A binder for this site has to cover a broad patch of leucine, valine and isoleucine side chains while also accommodating the polar and charged groups around it. The target is a methyltransferase small domain-containing protein from an Erysipelotrichaceae bacterium, possibly just one domain of it, and the binder is a helical miniprotein of 75 residues. Every structure and outcome here is a computed prediction, with no assay behind it.

Target sequence: MAKTAIELKISGQILDMGCGYGLVGLLVKKCDPSVLIDGIDVNIKAVECANASAQRLELEANYTVKDAREDLGKQYDCILLNPPIRTGKETIFELYRNAYKHLNPQGSLIIVIRRQQGAASSFKELQTIFPLVSRIKLHKGYEIIQSNKD

Starting binder: DEEEEFRREFLEFIEEELEFFAIIIRAFKKKNPEEFLEGFEKVLEAIFVAAGMAEDEDYFDKIIEAADKALKENQ

Computed backbone of the complex, before any changes:
């Protein structure tokens, strides 16, 4: 193979897990208006800003204050996760398992993680949870890891 | 001082989210690059306004330049 490329599947009902101020979810919605965006974060001000931004942009997206380790109450086709730098490994692994639980069949968890933040251990942990896990190494020590549910 | 701490935390968060930008570019790279950057600028502007950061033009411009560079690198 002259090139190996992993196709990132960002479609359908999408959860921006740890959405912060809504940058990722709103941009995805701007790129593909057919998706449905939910976002969750524990930061109340960030969630308020995300909802205000969605309204200003006239984009349909639903942001709520919620701990991503809790029952999410719905199933998603794609979950996007950028674990905060300060999040411990055990908490990050809880997020992976909770994401798996809330994915539809053939759904995907897509994360961005630093090598210093334990990208290798995350890759290994995700392989214990998901049947198909792929990784893309980025500049500056970041990796994209896509985990697919059957 | 609370305002300055919020500003710093906000900017740090936005910088961390820029790495997710590479994911979005890779997923939607068949889109018109100029249209993509314009959409990013509008989303970022709405966030800056909602967060009370609209007067921080220098940092806003730096983020737009970084996004433009990332877009060219991932084409």
């Amino acid at each position: 193979m002259a090139k190996t490329a992993i196709e990132l599947k960002i479609s359908g009902q999408i959860l921006d897990m740890g959405c912060g101020y809504g940058l990722v979810g709103l941009l995805v919605k701007k790129c593909d208006p057919s998706v449905l965006i939910d976002g969750i974060d524990v930061n109340i001000k960030a969630v308020e800003c995300a909802n205000a931004s969605a309204q200003r942009l006239e984009l349909e997206a639903n942001y709520t204050v919620k701990d991503a380790r809790e029952d999410l109450g719905k199933q998603y086709d794609c979950i996007l996760l950028n674990p905060p730098i300060r999040t411990g490994k055990e908490t990050i692994f809880e997020l992976y398992r909770n994401a798996y639980k809330h994915l539809n069949p053939q759904g995907s968890l897509i994360i961005v993680i630093r090598r210093q933040q334990g990208a290798a251990s995350s890759f290994k942990e995700l392989q214990t949870i998901f049947p198909l896990v792929s990784r893309i190494k980025l500049h500056k020590g970041y990796e994209i890891i896509q985990s697919n549910k059957d | 001082d609370e305002e300055e701490e919020f500003r710093r935390e906000f900017l740090e968060f936005i910088e961390e989210e820029l790495e997710f930008f590479a994911i979005i570019i890779r997923a939607f790279k068949k889109k018109n690059p100029e249209e993509f950057l314009e959409g990013f600028e509008k989303v970022l502007e709405a966030i800056f306004v909602a967060a009370g950061m609209a007067e921080d033009e220098d940092y806003f411009d730096k983020i737009i330049e970084a996004a433009d560079k990332a877009l060219k690198e991932n084409q």

Substitutions always refer to the binder. Each mutant is built from, and compared with, the parent sequence, meaning the best design so far.

## Mutant 1: positions 21 and 61

What does F21→L/D61→E do to the starting design?

Result: The mutant is predicted to bind more tightly and becomes the parent sequence. In helix 1, F21 rests against target L27, which the smaller leucine only grazes, while binder E19 gains contact with target V112. Position 61, in helix 3, makes no lasting target contact in either form. Shedding bulk may help helix 1 settle, but neither substitution is tested alone.

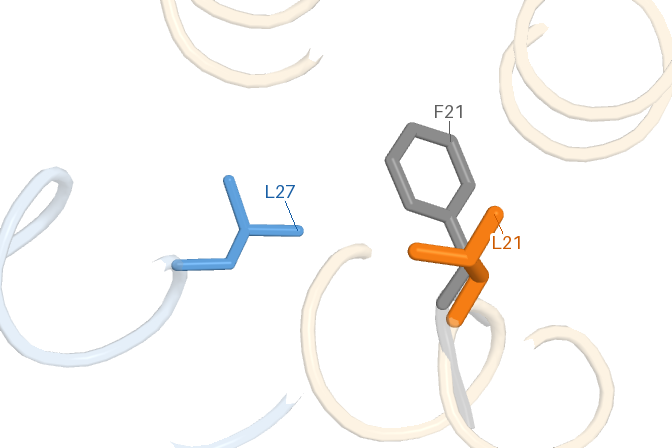
F21→L beside target L27, with the old side chain gray, the new one orange and target residues blue. Only one of the repeated predictions is pictured each time, with dashes for its possible hydrogen bonds; some don't hold up in repeat predictions, and the text doesn't count them.

## Mutant 2: positions 17 and 40

How does the binder fare with E17→L/F40→L?

Result: Predicted binding is far weaker. Position 17 still meets target L23. In helix 2, F40 spans target L23 and L27, but leucine reaches only L27, so the ring may be needed to cover this nonpolar surface. Binder E16 also loses its backbone hydrogen bond with target N82.

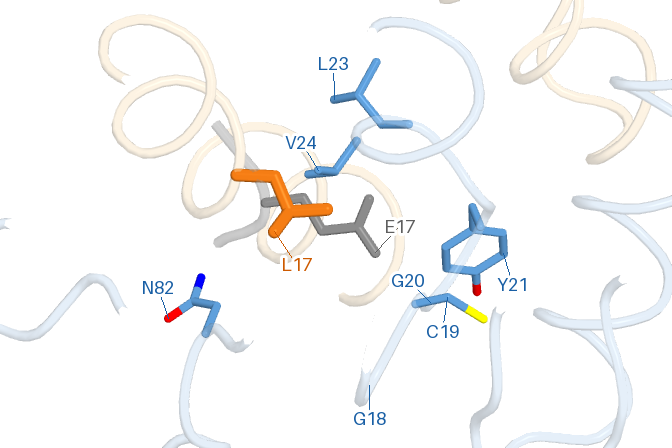
E17→L near target Y21, L23 and V24.

## Mutant 3: positions 20 and 43

What follows from F20→M/V43→L?

Result: By the model, this mutant is less likely to bind. Methionine keeps the ring's partners, target V24, L80, L81, N82 and V112, and L43 in helix 2 adds target L27. The contacts do not explain the setback, though a flexible methionine may fill the pocket less well than a rigid ring.

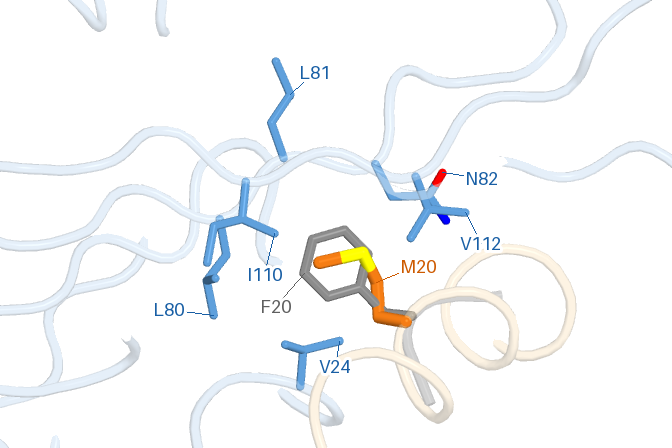
F20→M among target V24, L80, L81, N82 and V112.

## Mutant 4: positions 16 and 23

Does E16→A/I23→R help or hurt?

Result: It is predicted to bind much more weakly. Binder I23 lies against target I110, V112 and I144, whereas arginine shifts toward I136 and L138, bringing a charge into greasy surroundings. A16 gives up the backbone hydrogen bond with target N82 and the contact with I85. Either change could be costly.

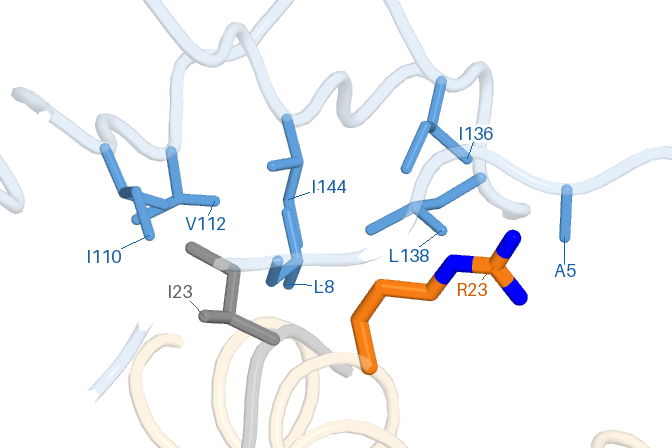
I23→R near target I110, V112, I136, L138 and I144.

## Mutant 5: positions 19 and 42

Where does E19→Q/K42→Y leave the design?

Result: Predicted binding is about the same, and the parent sequence stays. Glutamine keeps the hydrogen bond to target Y142 but loses the salt bridge with R114. Tyrosine removes a positive charge near target K30 and touches L57. These effects may cancel, or each may be small.

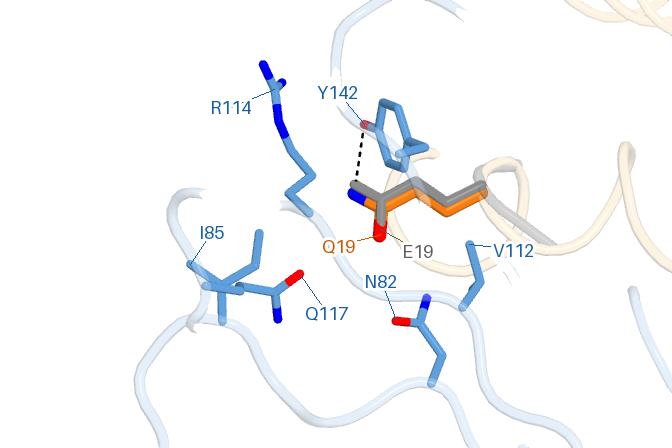
E19→Q near target V112, R114 and Y142.

## Mutant 6: positions 18 and 26

What is the effect of L18→T/R26→L?

Result: The model expects weaker binding. Position 18 only brushes target L23 either way. Binder R26 leans on target L138, while the shorter leucine hardly reaches L8, L138 or I144, suggesting that length matters here. The backbone hydrogen bond between binder E16 and target N82 also disappears.

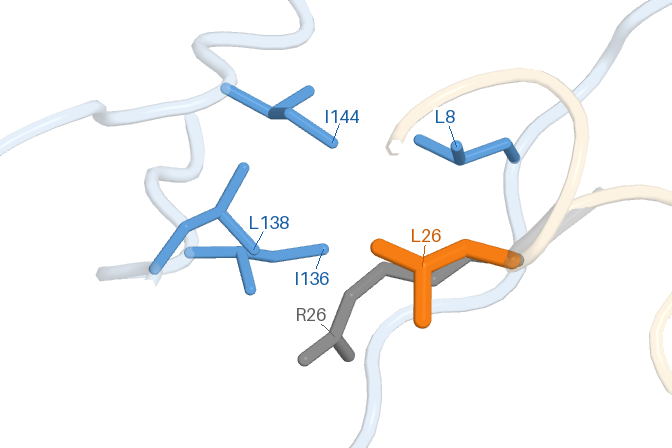
R26→L near target L8, I136, L138 and I144.

## Mutant 7: positions 13 and 17

How does F13→T/E17→D compare?

Result: This mutant is predicted to bind more tightly and is the new parent sequence. Threonine keeps target Y21 but lets go of G20, and aspartate touches V24 as well as L23. Binder E9 gains hydrogen bonds to target Y21 and N43, and binder E19 to target N82. Together, the smaller side chains may let helix 1 sit where its polar groups find partners.

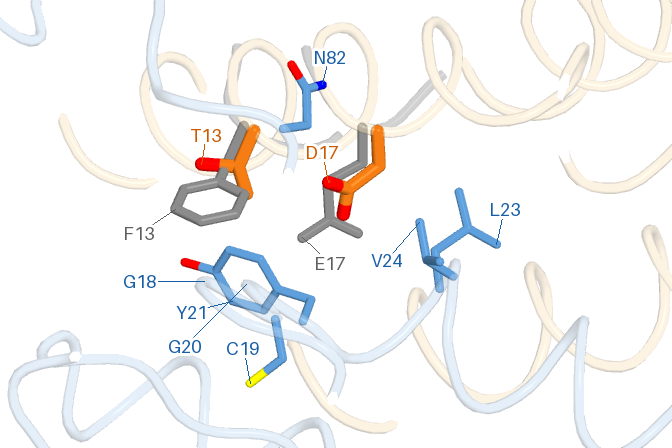
F13→T and E17→D near target G20, Y21, L23 and V24.

## Mutant 8: positions 47 and 50

What happens with I47→V/A50→S?

Result: The model sees little change in binding, so neither substitution is kept. In helix 2, valine loosens isoleucine's hold on target Y21 and L23. Serine stays against target C49 and adds hydrogen bonds to S53, which may offset the lost packing.

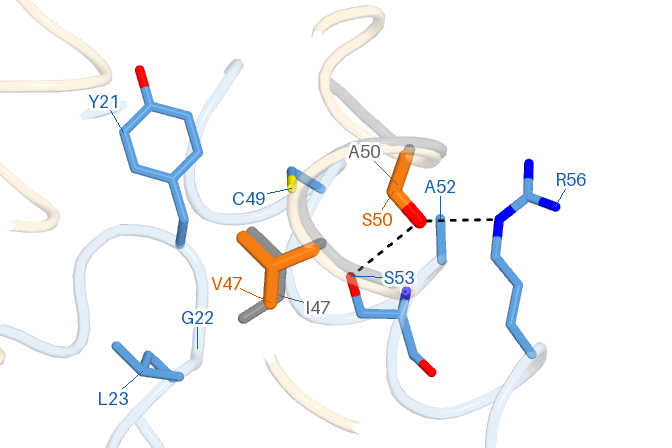
I47→V and A50→S near target Y21, L23, C49 and S53.

## Mutant 9: positions 10 and 24

What does F10→Q/I24→H bring?

Result: The mutant is far less likely to bind, by the model. Binder I24 nestles among target V24, L27 and V28, but histidine retains only V28; its polar ring probably suits this patch poorly. Q10 still touches target Y21, though without an aromatic face, and hydrogen bonds to target N43 and N82 are lost.

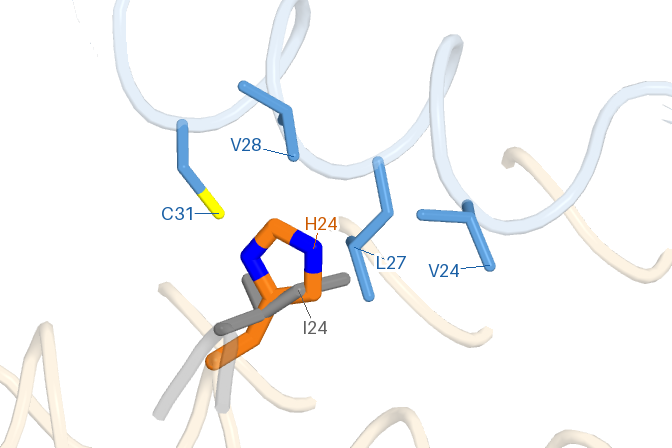
I24→H near target V24, L27 and V28.

## Mutant 10: positions 23 and 50

How does I23→M/A50→S turn out?

Result: Predicted binding holds level, leaving the parent sequence in place. Methionine trades target L8, I110 and V112 for I10 and L80, keeping I144 and staying in nonpolar company. S50 again hydrogen bonds to target S53. Binder E9 loses its hydrogen bonds, and E19 its bond to target N82, with no evident net cost.

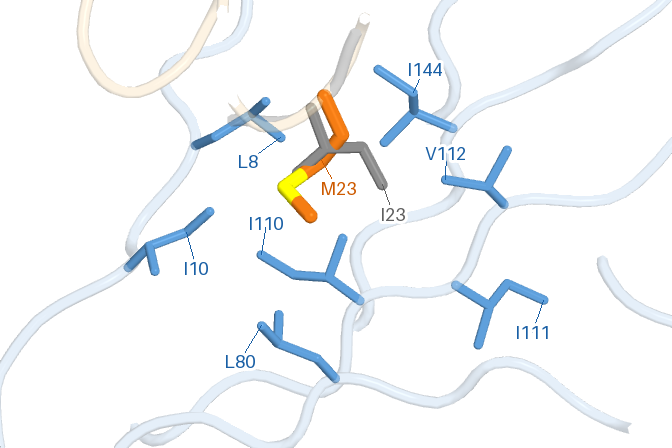
I23→M among target L8, I10, L80, I110, V112 and I144.

## Mutant 11: positions 17 and 47

What comes of D17→Q/I47→W?

Result: Much weaker binding is predicted. Glutamine drops the contact with target V24. Tryptophan keeps target Y21 and L23, adds G22 and hydrogen bonds to the Y21 backbone, yet binder E9's hydrogen bonds and E19's salt bridge vanish. The larger side chains may push helix 1 out of position.

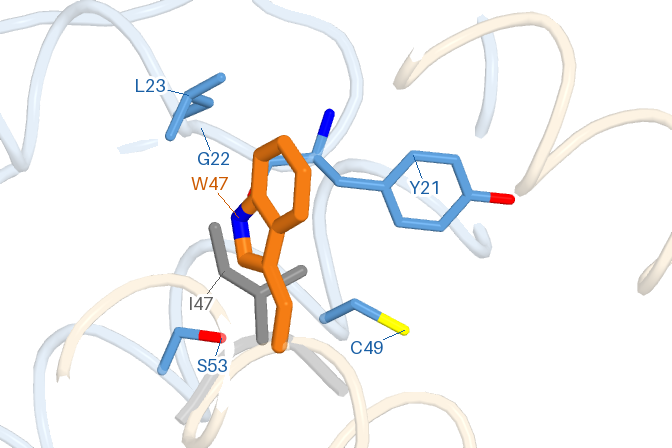
I47→W near target Y21, G22 and L23.

## Mutant 12: positions 6 and 19

What about F6→L/E19→R?

Result: It is about as likely to bind as the parent sequence, which is retained. Leucine leaves target Y21 and only skims K45. Arginine forfeits the bonds to target R114 and N82, but keeps V112 and the Y142 hydrogen bond, and adds I85. As with glutamine, the charge at position 19 appears negotiable.

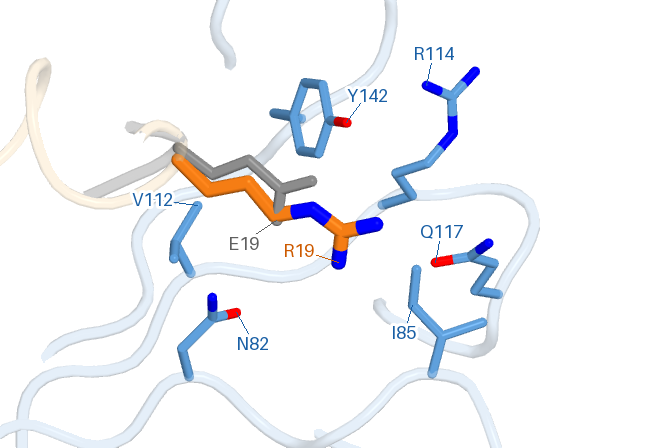
E19→R near target I85, V112, R114 and Y142.

## Mutant 13: positions 40 and 47

How does the design respond to F40→I/I47→R?

Result: By the model, it is far less likely to bind. The mutant cannot be placed reliably, so its contacts are unknown. In the parent sequence both positions cover target L23, and removing a ring while adding a charge plausibly spoils that nonpolar seam.

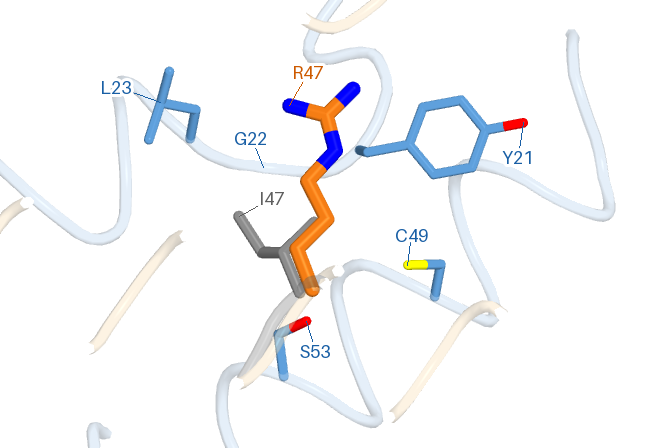
I47→R with target Y21, L23, C49 and S53.

## Mutant 14: positions 50 and 51

What changes with A50→D/A51→F?

Result: Predicted affinity is essentially unchanged, and the pair is not carried forward. Aspartate hydrogen bonds to target S53 and forms a salt bridge with R56, while phenylalanine reaches Y21 and K45. Meanwhile, binder F6 loses target Y21 and binder E19 its salt bridge, so contacts may simply be traded.

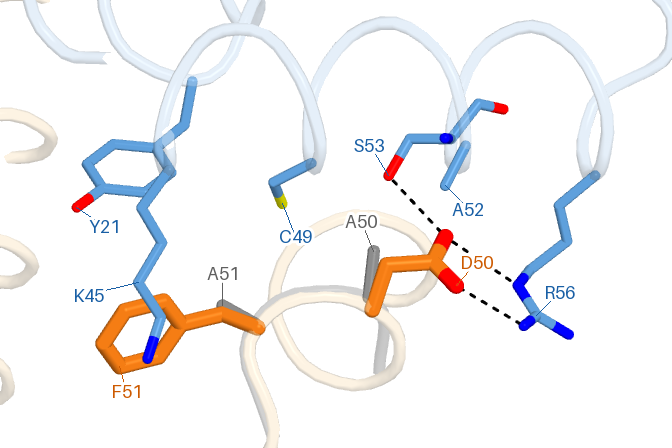
A50→D and A51→F near target Y21, K45, S53 and R56.

## Mutant 15: positions 23 and 50

Where does I23→M/A50→Y land?

Result: The model rates it about even with the parent sequence, which stays. Methionine again finds target I10 and L80. Tyrosine spreads across target C49, A52, S53 and R56, but the wider footprint brings no net gain, perhaps because binder E19 loses target V112 and R114.

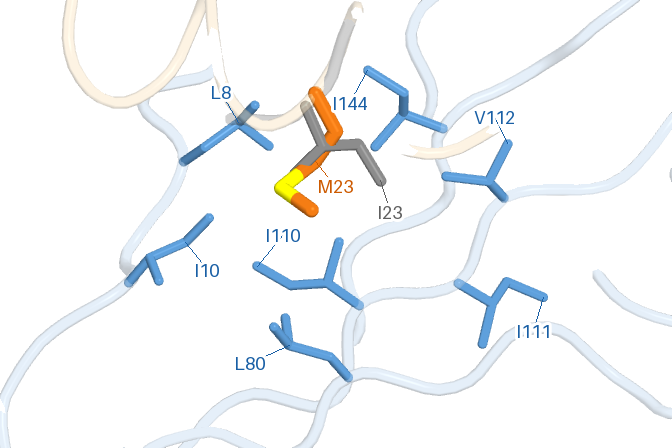
I23→M among target I10, L80, I110 and I144.

## Mutant 16: positions 18 and 28

What does L18→E/F28→Y do?

Result: This mutant is predicted to bind more weakly. Glutamate loses position 18's faint contact with target L23. Tyrosine keeps target C31 and D32 but slips off I10 and V28, possibly because its hydroxyl is awkward to bury there.

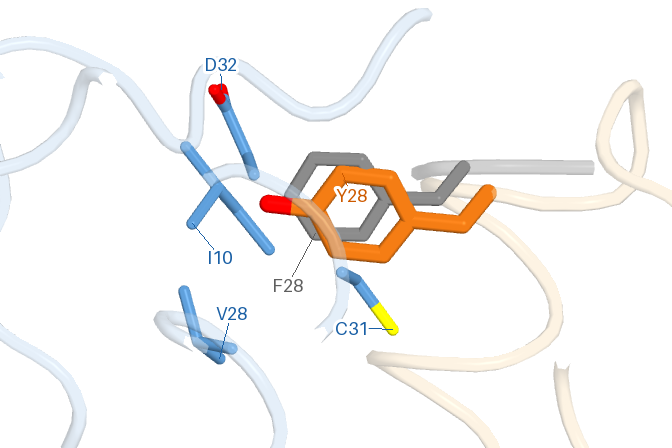
F28→Y near target I10, V28, C31 and D32.

## What the target wants

The best design is mutant 7, carrying F13→T/E17→D/F21→L/D61→E, and it is predicted to bind far more tightly than the start, with a confidently modelled interface.

Final binder: DEEEEFRREFLETIEEDLEFLAIIIRAFKKKNPEEFLEGFEKVLEAIFVAAGMAEDEDYFEKIIEAADKALKENQ

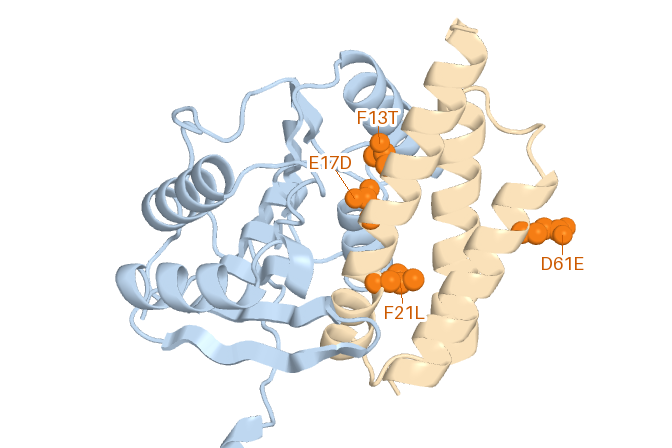
The final complex, with the target pale blue, the binder pale orange and side chains that differ from the start as orange spheres.

Because substitutions come in pairs, preferences at single positions are inferences. The predictions favor a nonpolar core: binder F20 against target L80 and V112, isoleucine or methionine at 23 beside target I144, I24 and F28 around target V28, and F40 and a modest aliphatic residue at 47 over target L23. Along helix 1 they favor the smaller T13, D17 and L21, with binder E9, E16 and E19 hydrogen bonding to target Y21, N43, N82 and Y142. Binder positions 19 and 50 accept varied chemistry.

The predictions argue against charged or polar groups at binder positions 23, 24 and 28, arginine or tryptophan at 47, and losing the rings at 20 and 40. Extra contacts alone are no reason to expect tighter binding.